# Side-chain requirements of a nanobody against a molybdopterin synthase subunit

The surface that this nanobody covers on the bacterial molybdopterin synthase sulfur carrier subunit is a patch of β-strands, bordered by loops and a helix. Aromatic and aliphatic side chains lie at its centre, with charged ones around the rim.

Target sequence: MTVKVRFFAVLRERTGVSSTVLTFEGSPSVHEAWQLLQQQYPVLGPFSECVTFAVNREYVNQHHRLHDGDELALIPPVSGGCDREVQ

Starting nanobody: QVQLVESGGGLVQVGGSLRLSCVVSGSISSIYTIGWYRQAPGKRREMVADIMEDDFELYAGSVKGRFTISRDNAKKTSYLQMNNVKPEDTGVYYCRLSSSLDYWGQGTQVTVSS

Predicted structure:
Amino acid sequence: MTVKVRFFAVLRERTGVSSTVLTFEGSPSVHEAWQLLQQQYPVLGPFSECVTFAVNREYVNQHHRLHDGDELALIPPVSGGCDREVQ
Amino acid sequence: QVQLVESGGGLVQVGGSLRLSCVVSGSISSIYTIGWYRQAPGKRREMVADIMEDDFELYAGSVKGRFTISRDNAKKTSYLQMNNVKPEDTGVYYCRLSSSLDYWGQGTQVTVSS
């Protein structure tokens, strides 16, 4: 199965690309796809706990199952990054 | 100083329509994300819709197909068109602008009645 991936804001800047493609056996969760992306783009590691996910233009949680041809968008926090400060 | 002012909230009947506006004042970069969040009593604030720098629109599943986000960059204004509203759409709607800093409005109440 094939999933299109969109990077936005700081994620696009850090990876150097606006999009990529992931290929999987079976039906991965968003979480599993996110883990693979961090392996392929280690610069994403600092954002591992603060990225918001969307599939086909709809917000989803990390447990959402991906299907062939889905578009996965990764939305970082625009301000403050992955700051652990709660303010 | 950046400020966000929401307007357009009020009482609306189930199945009706309402348009919220968020006017941004102050100096901001030309690149920003603006969005709408809502909070019902006793619930967490949830994302409703975002519009990104490429006019890439994102929606919560509960509102997709019923709500439309847009913006007018010349007027520094974002709109949330709410159609076919449901009782679960009741809550305080907040405008959020994210650029180098994260800015929130004070919120506008939307109440859906049968």

Numbering is sequential along each chain and follows no antibody scheme. Initially, the binder's CDR2 provides most contacts, covering target Phe8 and Ile75, forming salt bridges with target Arg12, and pairing its backbone with target Arg57 and Tyr59.

All structures are modelled, and the effect of each swap is deduced from a predicted interface score, with nothing measured. Each variant carries one swap in the binder and is compared with the template, the best design up to that point.

## 1. Methionine 52 to threonine

Swapping methionine 52 for threonine gives a variant that ranks lower. In CDR2, Met52 packs against target Phe8 and Ile75, whereas the variant has no reliable modelled pose. Threonine is probably too short and polar to cover this hydrophobic pair.

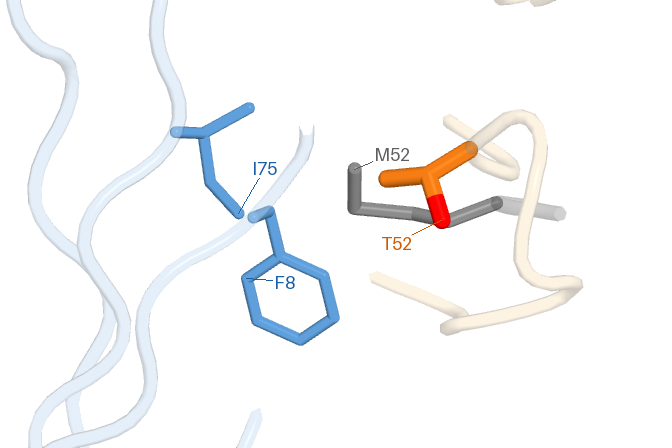
Methionine 52 to threonine beside target Phe8 and Ile75, with the old side chain gray, the new one orange and target residues blue. Dashes in these pictures mark polar contacts in a single prediction; only those that persist from model to model count as bonds in the text.

## 2. Leucine 58 to phenylalanine

With phenylalanine replacing leucine 58 in CDR2, predicted binding is essentially unchanged. Leucine rests on target Ala54, Arg57, Tyr59 and Ile75, and the ring extends this to Phe8 and Ala73. Binder Asp50 gains a backbone hydrogen bond to target Tyr59, while binder Ser98 loses its packing on target Val78. The extra contacts bring no net benefit, and the template keeps leucine.

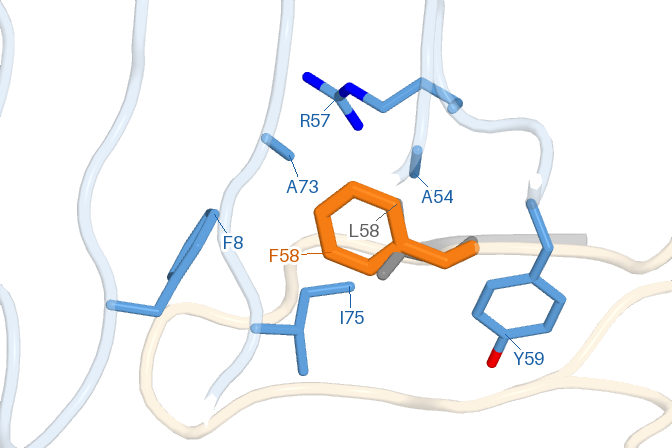
Leucine 58 to phenylalanine among target Phe8, Ala54, Arg57, Tyr59, Ala73 and Ile75.

## 3. Leucine 58 to glycine

The swap of leucine 58 to glycine is far inferior by the score. Packing on target Ala54, Arg57, Tyr59 and Ile75 gives way to an uncertain pose. Removing the side chain presumably leaves a central cavity and may loosen the neighbouring backbone pairing.

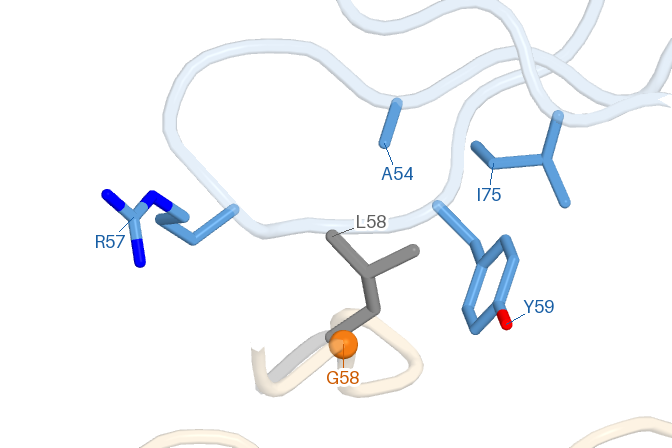
Leucine 58 to glycine, overlaid on the earlier design's pose, with target Ala54, Arg57, Tyr59 and Ile75.

## 4. Aspartate 102 to tyrosine

Changing aspartate 102 to tyrosine improves predicted binding. The CDR3 aspartate only grazes target Ser79, but tyrosine lies against target Val78 and hydrogen-bonds to its backbone. This combination of a nonpolar ring and a polar tip appears to outweigh the loss of binder Ser98's packing on the same valine. The variant becomes the template.

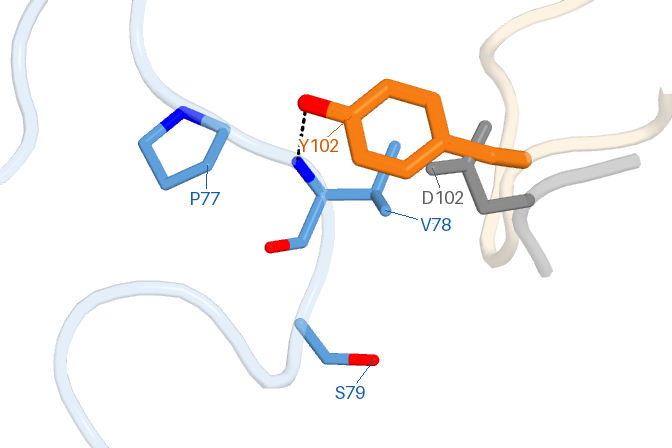
Aspartate 102 to tyrosine near target Pro77, Val78 and Ser79.

## 5. Aspartate 54 to asparagine

Asparagine in place of aspartate 54 leaves the ranking about level. The CDR2 salt bridge to target Arg12 disappears with no lasting contact in its place, and binder Met47 loses contact with target Thr52. The bridge seems dispensable, perhaps because binder Glu53 also pairs with that arginine. The swap is not retained.

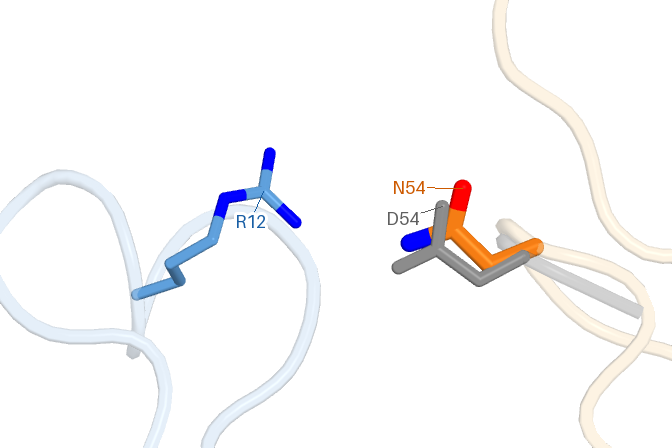
Aspartate 54 to asparagine beside target Arg12.

## 6. Phenylalanine 56 to leucine

When phenylalanine 56 becomes leucine, the nanobody is predicted to bind more weakly. The CDR2 ring spans target Arg6, Phe8, Arg57 and Glu71, of which leucine reaches only Phe8 and Arg57. Binder Asp54 also loses its bridge to target Arg12, but the previous variant tolerates that, so reduced coverage is the likelier cause.

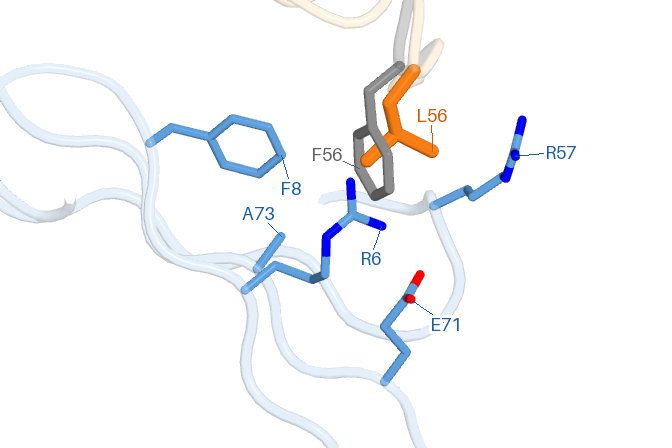
Phenylalanine 56 to leucine among target Arg6, Phe8, Arg57, Glu71 and Ala73.

## 7. Tyrosine 102 to phenylalanine

The variant with tyrosine 102 changed to phenylalanine ranks far worse. The ring still packs on target Val78, but the hydrogen bond to its backbone is gone. Since only the hydroxyl differs, this group appears central to tyrosine's advantage.

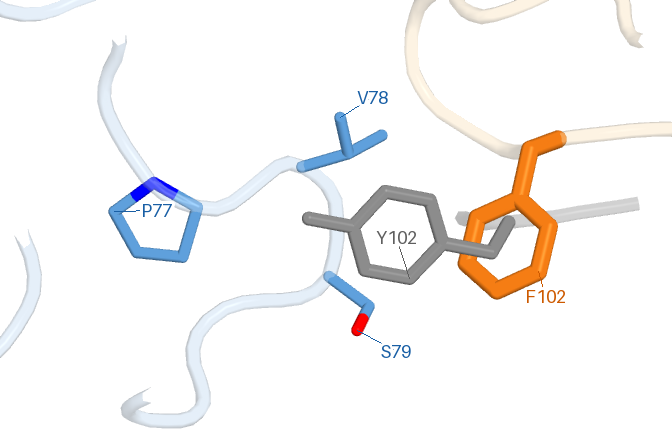
Tyrosine 102 to phenylalanine near target Pro77, Val78 and Ser79.

## 8. Tyrosine 102 to methionine

Predicted binding is reduced by swapping tyrosine 102 for methionine. This side chain likewise meets target Val78 without the hydrogen bond, suggesting that packing alone is insufficient. The contacts do not explain why the penalty is smaller than with phenylalanine.

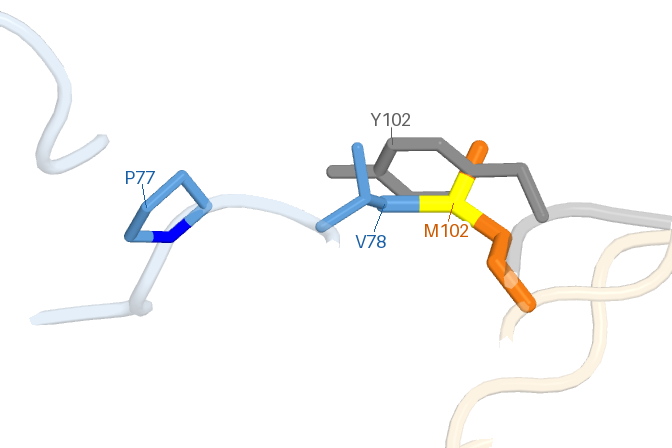
Tyrosine 102 to methionine beside target Pro77 and Val78.

## 9. Aspartate 50 to tryptophan

Replacing aspartate 50 with tryptophan lowers the ranking sharply. The CDR2 aspartate both touches and hydrogen-bonds to target Tyr59, while the variant cannot be placed with confidence. The bulky indole probably crowds this site, besides removing a hydrogen-bond acceptor.

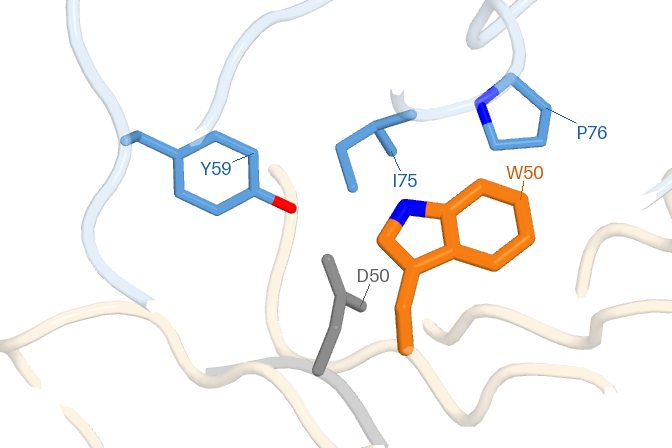
Aspartate 50 to tryptophan near target Tyr59, Ile75 and Pro76.

## 10. Serine 98 to threonine

Serine 98 to threonine makes little difference to the score. In the present template, this CDR3 position only brushes target Val78, and threonine does the same. Its extra methyl group apparently finds little to pack against, and serine stays.

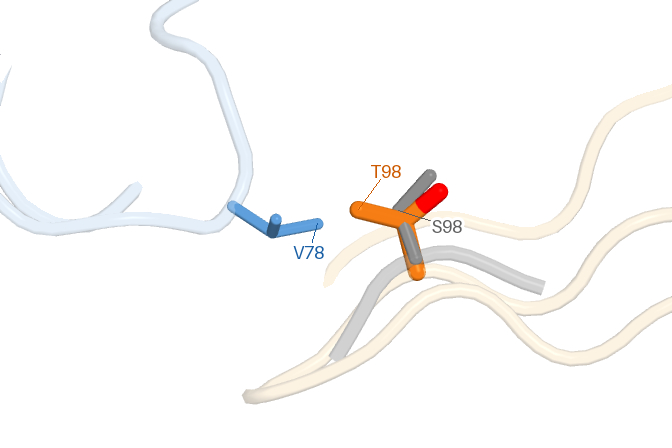
Serine 98 to threonine beside target Val78.

## 11. Glutamate 53 to tryptophan

With glutamate 53 swapped for tryptophan, predicted binding is greatly reduced. In the template, the glutamate packs on target Phe8 and Arg12, hydrogen-bonds to the backbone of Ala9 and forms a salt bridge with Arg12. The variant yields no dependable pose, plausibly because a large neutral ring fits poorly and cannot pair with the arginine's charge.

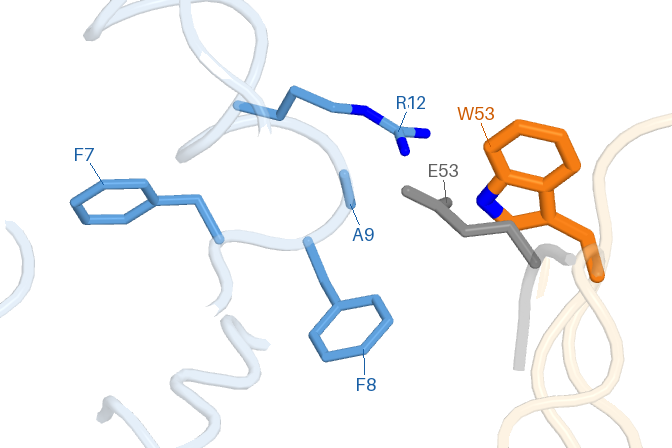
Glutamate 53 to tryptophan near target Phe7, Phe8, Ala9 and Arg12.

## 12. Methionine 52 to tyrosine

Tyrosine in place of methionine 52 is markedly inferior by the score. Methionine's fit against target Phe8 and Ile75 again gives way to an unreliable pose. Together with the threonine variant, this suggests a space suited to a flexible, nonpolar side chain of intermediate size.

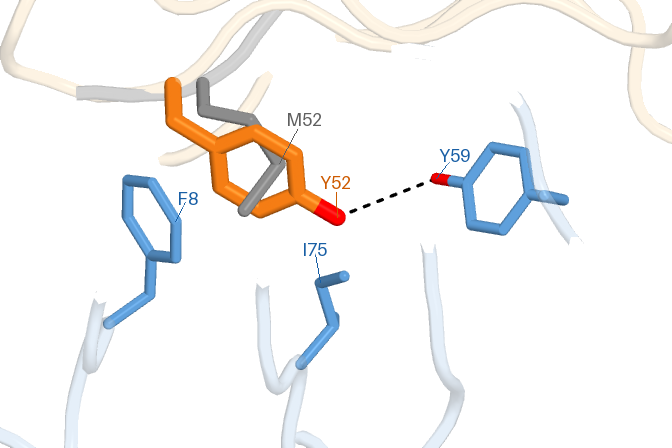
Methionine 52 to tyrosine among target Phe8, Tyr59 and Ile75.

## 13. Serine 100 to glycine

The swap of serine 100 to glycine ranks about even with the template. Either residue makes only glancing contact from CDR3 with target Val78, so the side chain probably contributes little. Binder Met47 loses its packing on target Thr52 without evident cost. The template remains as it is.

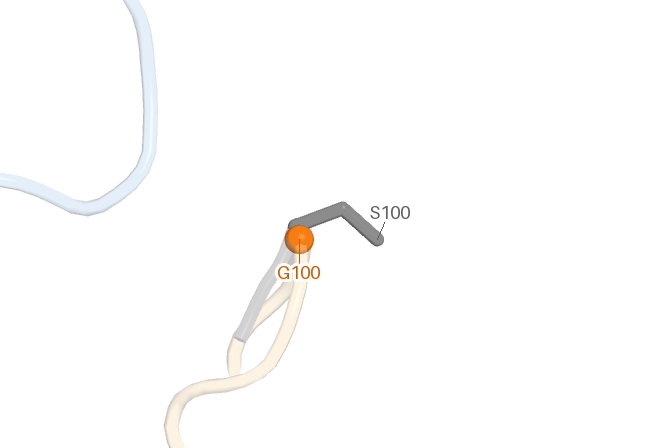
Serine 100 to glycine, with no target residue close enough to be drawn.

## 14. Glutamate 53 to aspartate

Shortening glutamate 53 to aspartate leaves predicted binding much the same. Aspartate keeps the salt bridge to target Arg12 but gives up the packing and the hydrogen bond to target Ala9, and binder Asp54 loses its own bridge to Arg12. Charge therefore seems to matter more here than reach. Glutamate is kept.

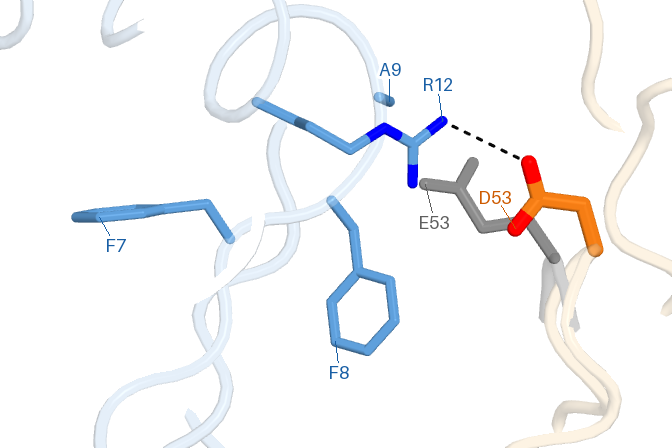
Glutamate 53 to aspartate near target Phe7, Phe8, Ala9 and Arg12.

## 15. Tyrosine 102 to arginine

Arginine substituted for tyrosine 102 ranks lower. It makes no persistent target contact, forfeiting both the packing and the hydrogen bond at target Val78. Although arginine can donate hydrogen bonds, its flexible, charged side chain seems a poor match for this nonpolar spot.

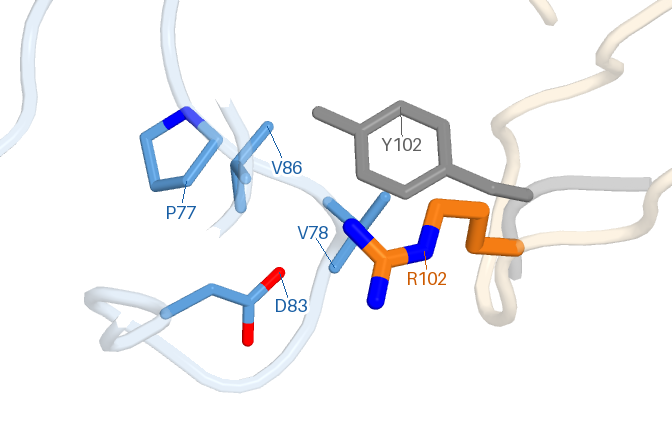
Tyrosine 102 to arginine with target Pro77, Val78, Asp83 and Val86.

## 16. Phenylalanine 56 to tyrosine

Swapping phenylalanine 56 for tyrosine yields a variant predicted to bind more tightly. The ring preserves its packing on target Arg6, Phe8, Arg57 and Glu71, and adds a hydrogen bond to Glu71. That bond probably accounts for the gain, which comes despite binder Asp54 losing its bridge to target Arg12. This variant is the new template.

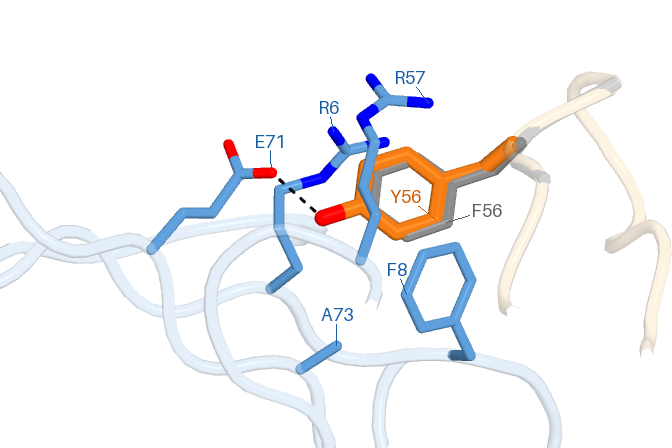
Phenylalanine 56 to tyrosine among target Arg6, Phe8, Arg57, Glu71 and Ala73.

## 17. Leucine 58 to isoleucine

The change from leucine 58 to isoleucine is superior by the score. Isoleucine retains the contacts with target Ala54, Arg57, Tyr59 and Ile75 and also reaches target Glu58. Elsewhere, binder Glu53 gains packing on target Phe8, binder Tyr56 meets target Ala73, and binder Lys64 forms a salt bridge with target Glu58. The β-branched side chain may suit the extended backbone and seat the whole segment more closely. The swap is carried forward.

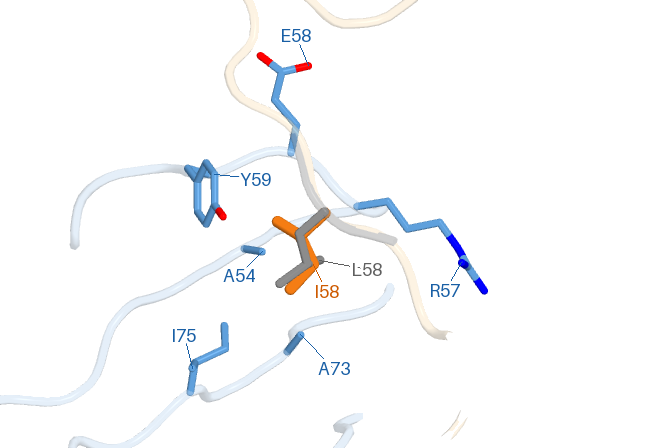
Leucine 58 to isoleucine among target Ala54, Arg57, Glu58, Tyr59, Ala73 and Ile75.

## What the predictions favor

The best design combines Tyr56, Ile58 and Tyr102. It ranks far higher than the starting nanobody and has a confidently predicted interface.

Final nanobody: QVQLVESGGGLVQVGGSLRLSCVVSGSISSIYTIGWYRQAPGKRREMVADIMEDDYEIYAGSVKGRFTISRDNAKKTSYLQMNNVKPEDTGVYYCRLSSSLYYWGQGTQVTVSS

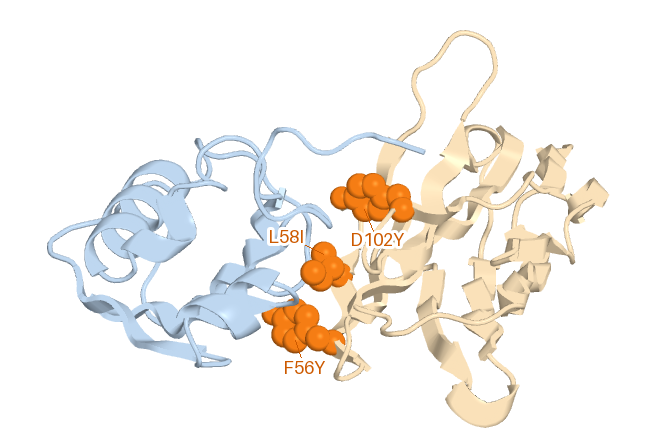
The final complex, with the target pale blue, the binder pale orange and the side chains that differ from the start as orange spheres.

CDR2 carries most of the modelled interface. The predictions favor methionine at binder position 52, over target Phe8 and Ile75, and a substantial hydrophobic side chain at 58, preferably isoleucine. At binder position 56 they favor tyrosine, which covers the patch and bonds to target Glu71. Binder position 53 suits either acidic residue opposite target Arg12, and Asp50 is best kept against target Tyr59.

In CDR3, the preferred residue is tyrosine at 102, against target Val78. Its hydroxyl appears important, although the final model shows the packing without the hydrogen bond. Binder positions 54, 98 and 100 tolerate the small changes tested, even though Asp54 pairs with target Arg6 in the final model.

The predictions disfavor bulky aromatics at binder positions 50, 52 and 53, trimming 52 to threonine, 56 to leucine or 58 to glycine, and replacing Tyr102 with a residue that offers only packing or only polarity.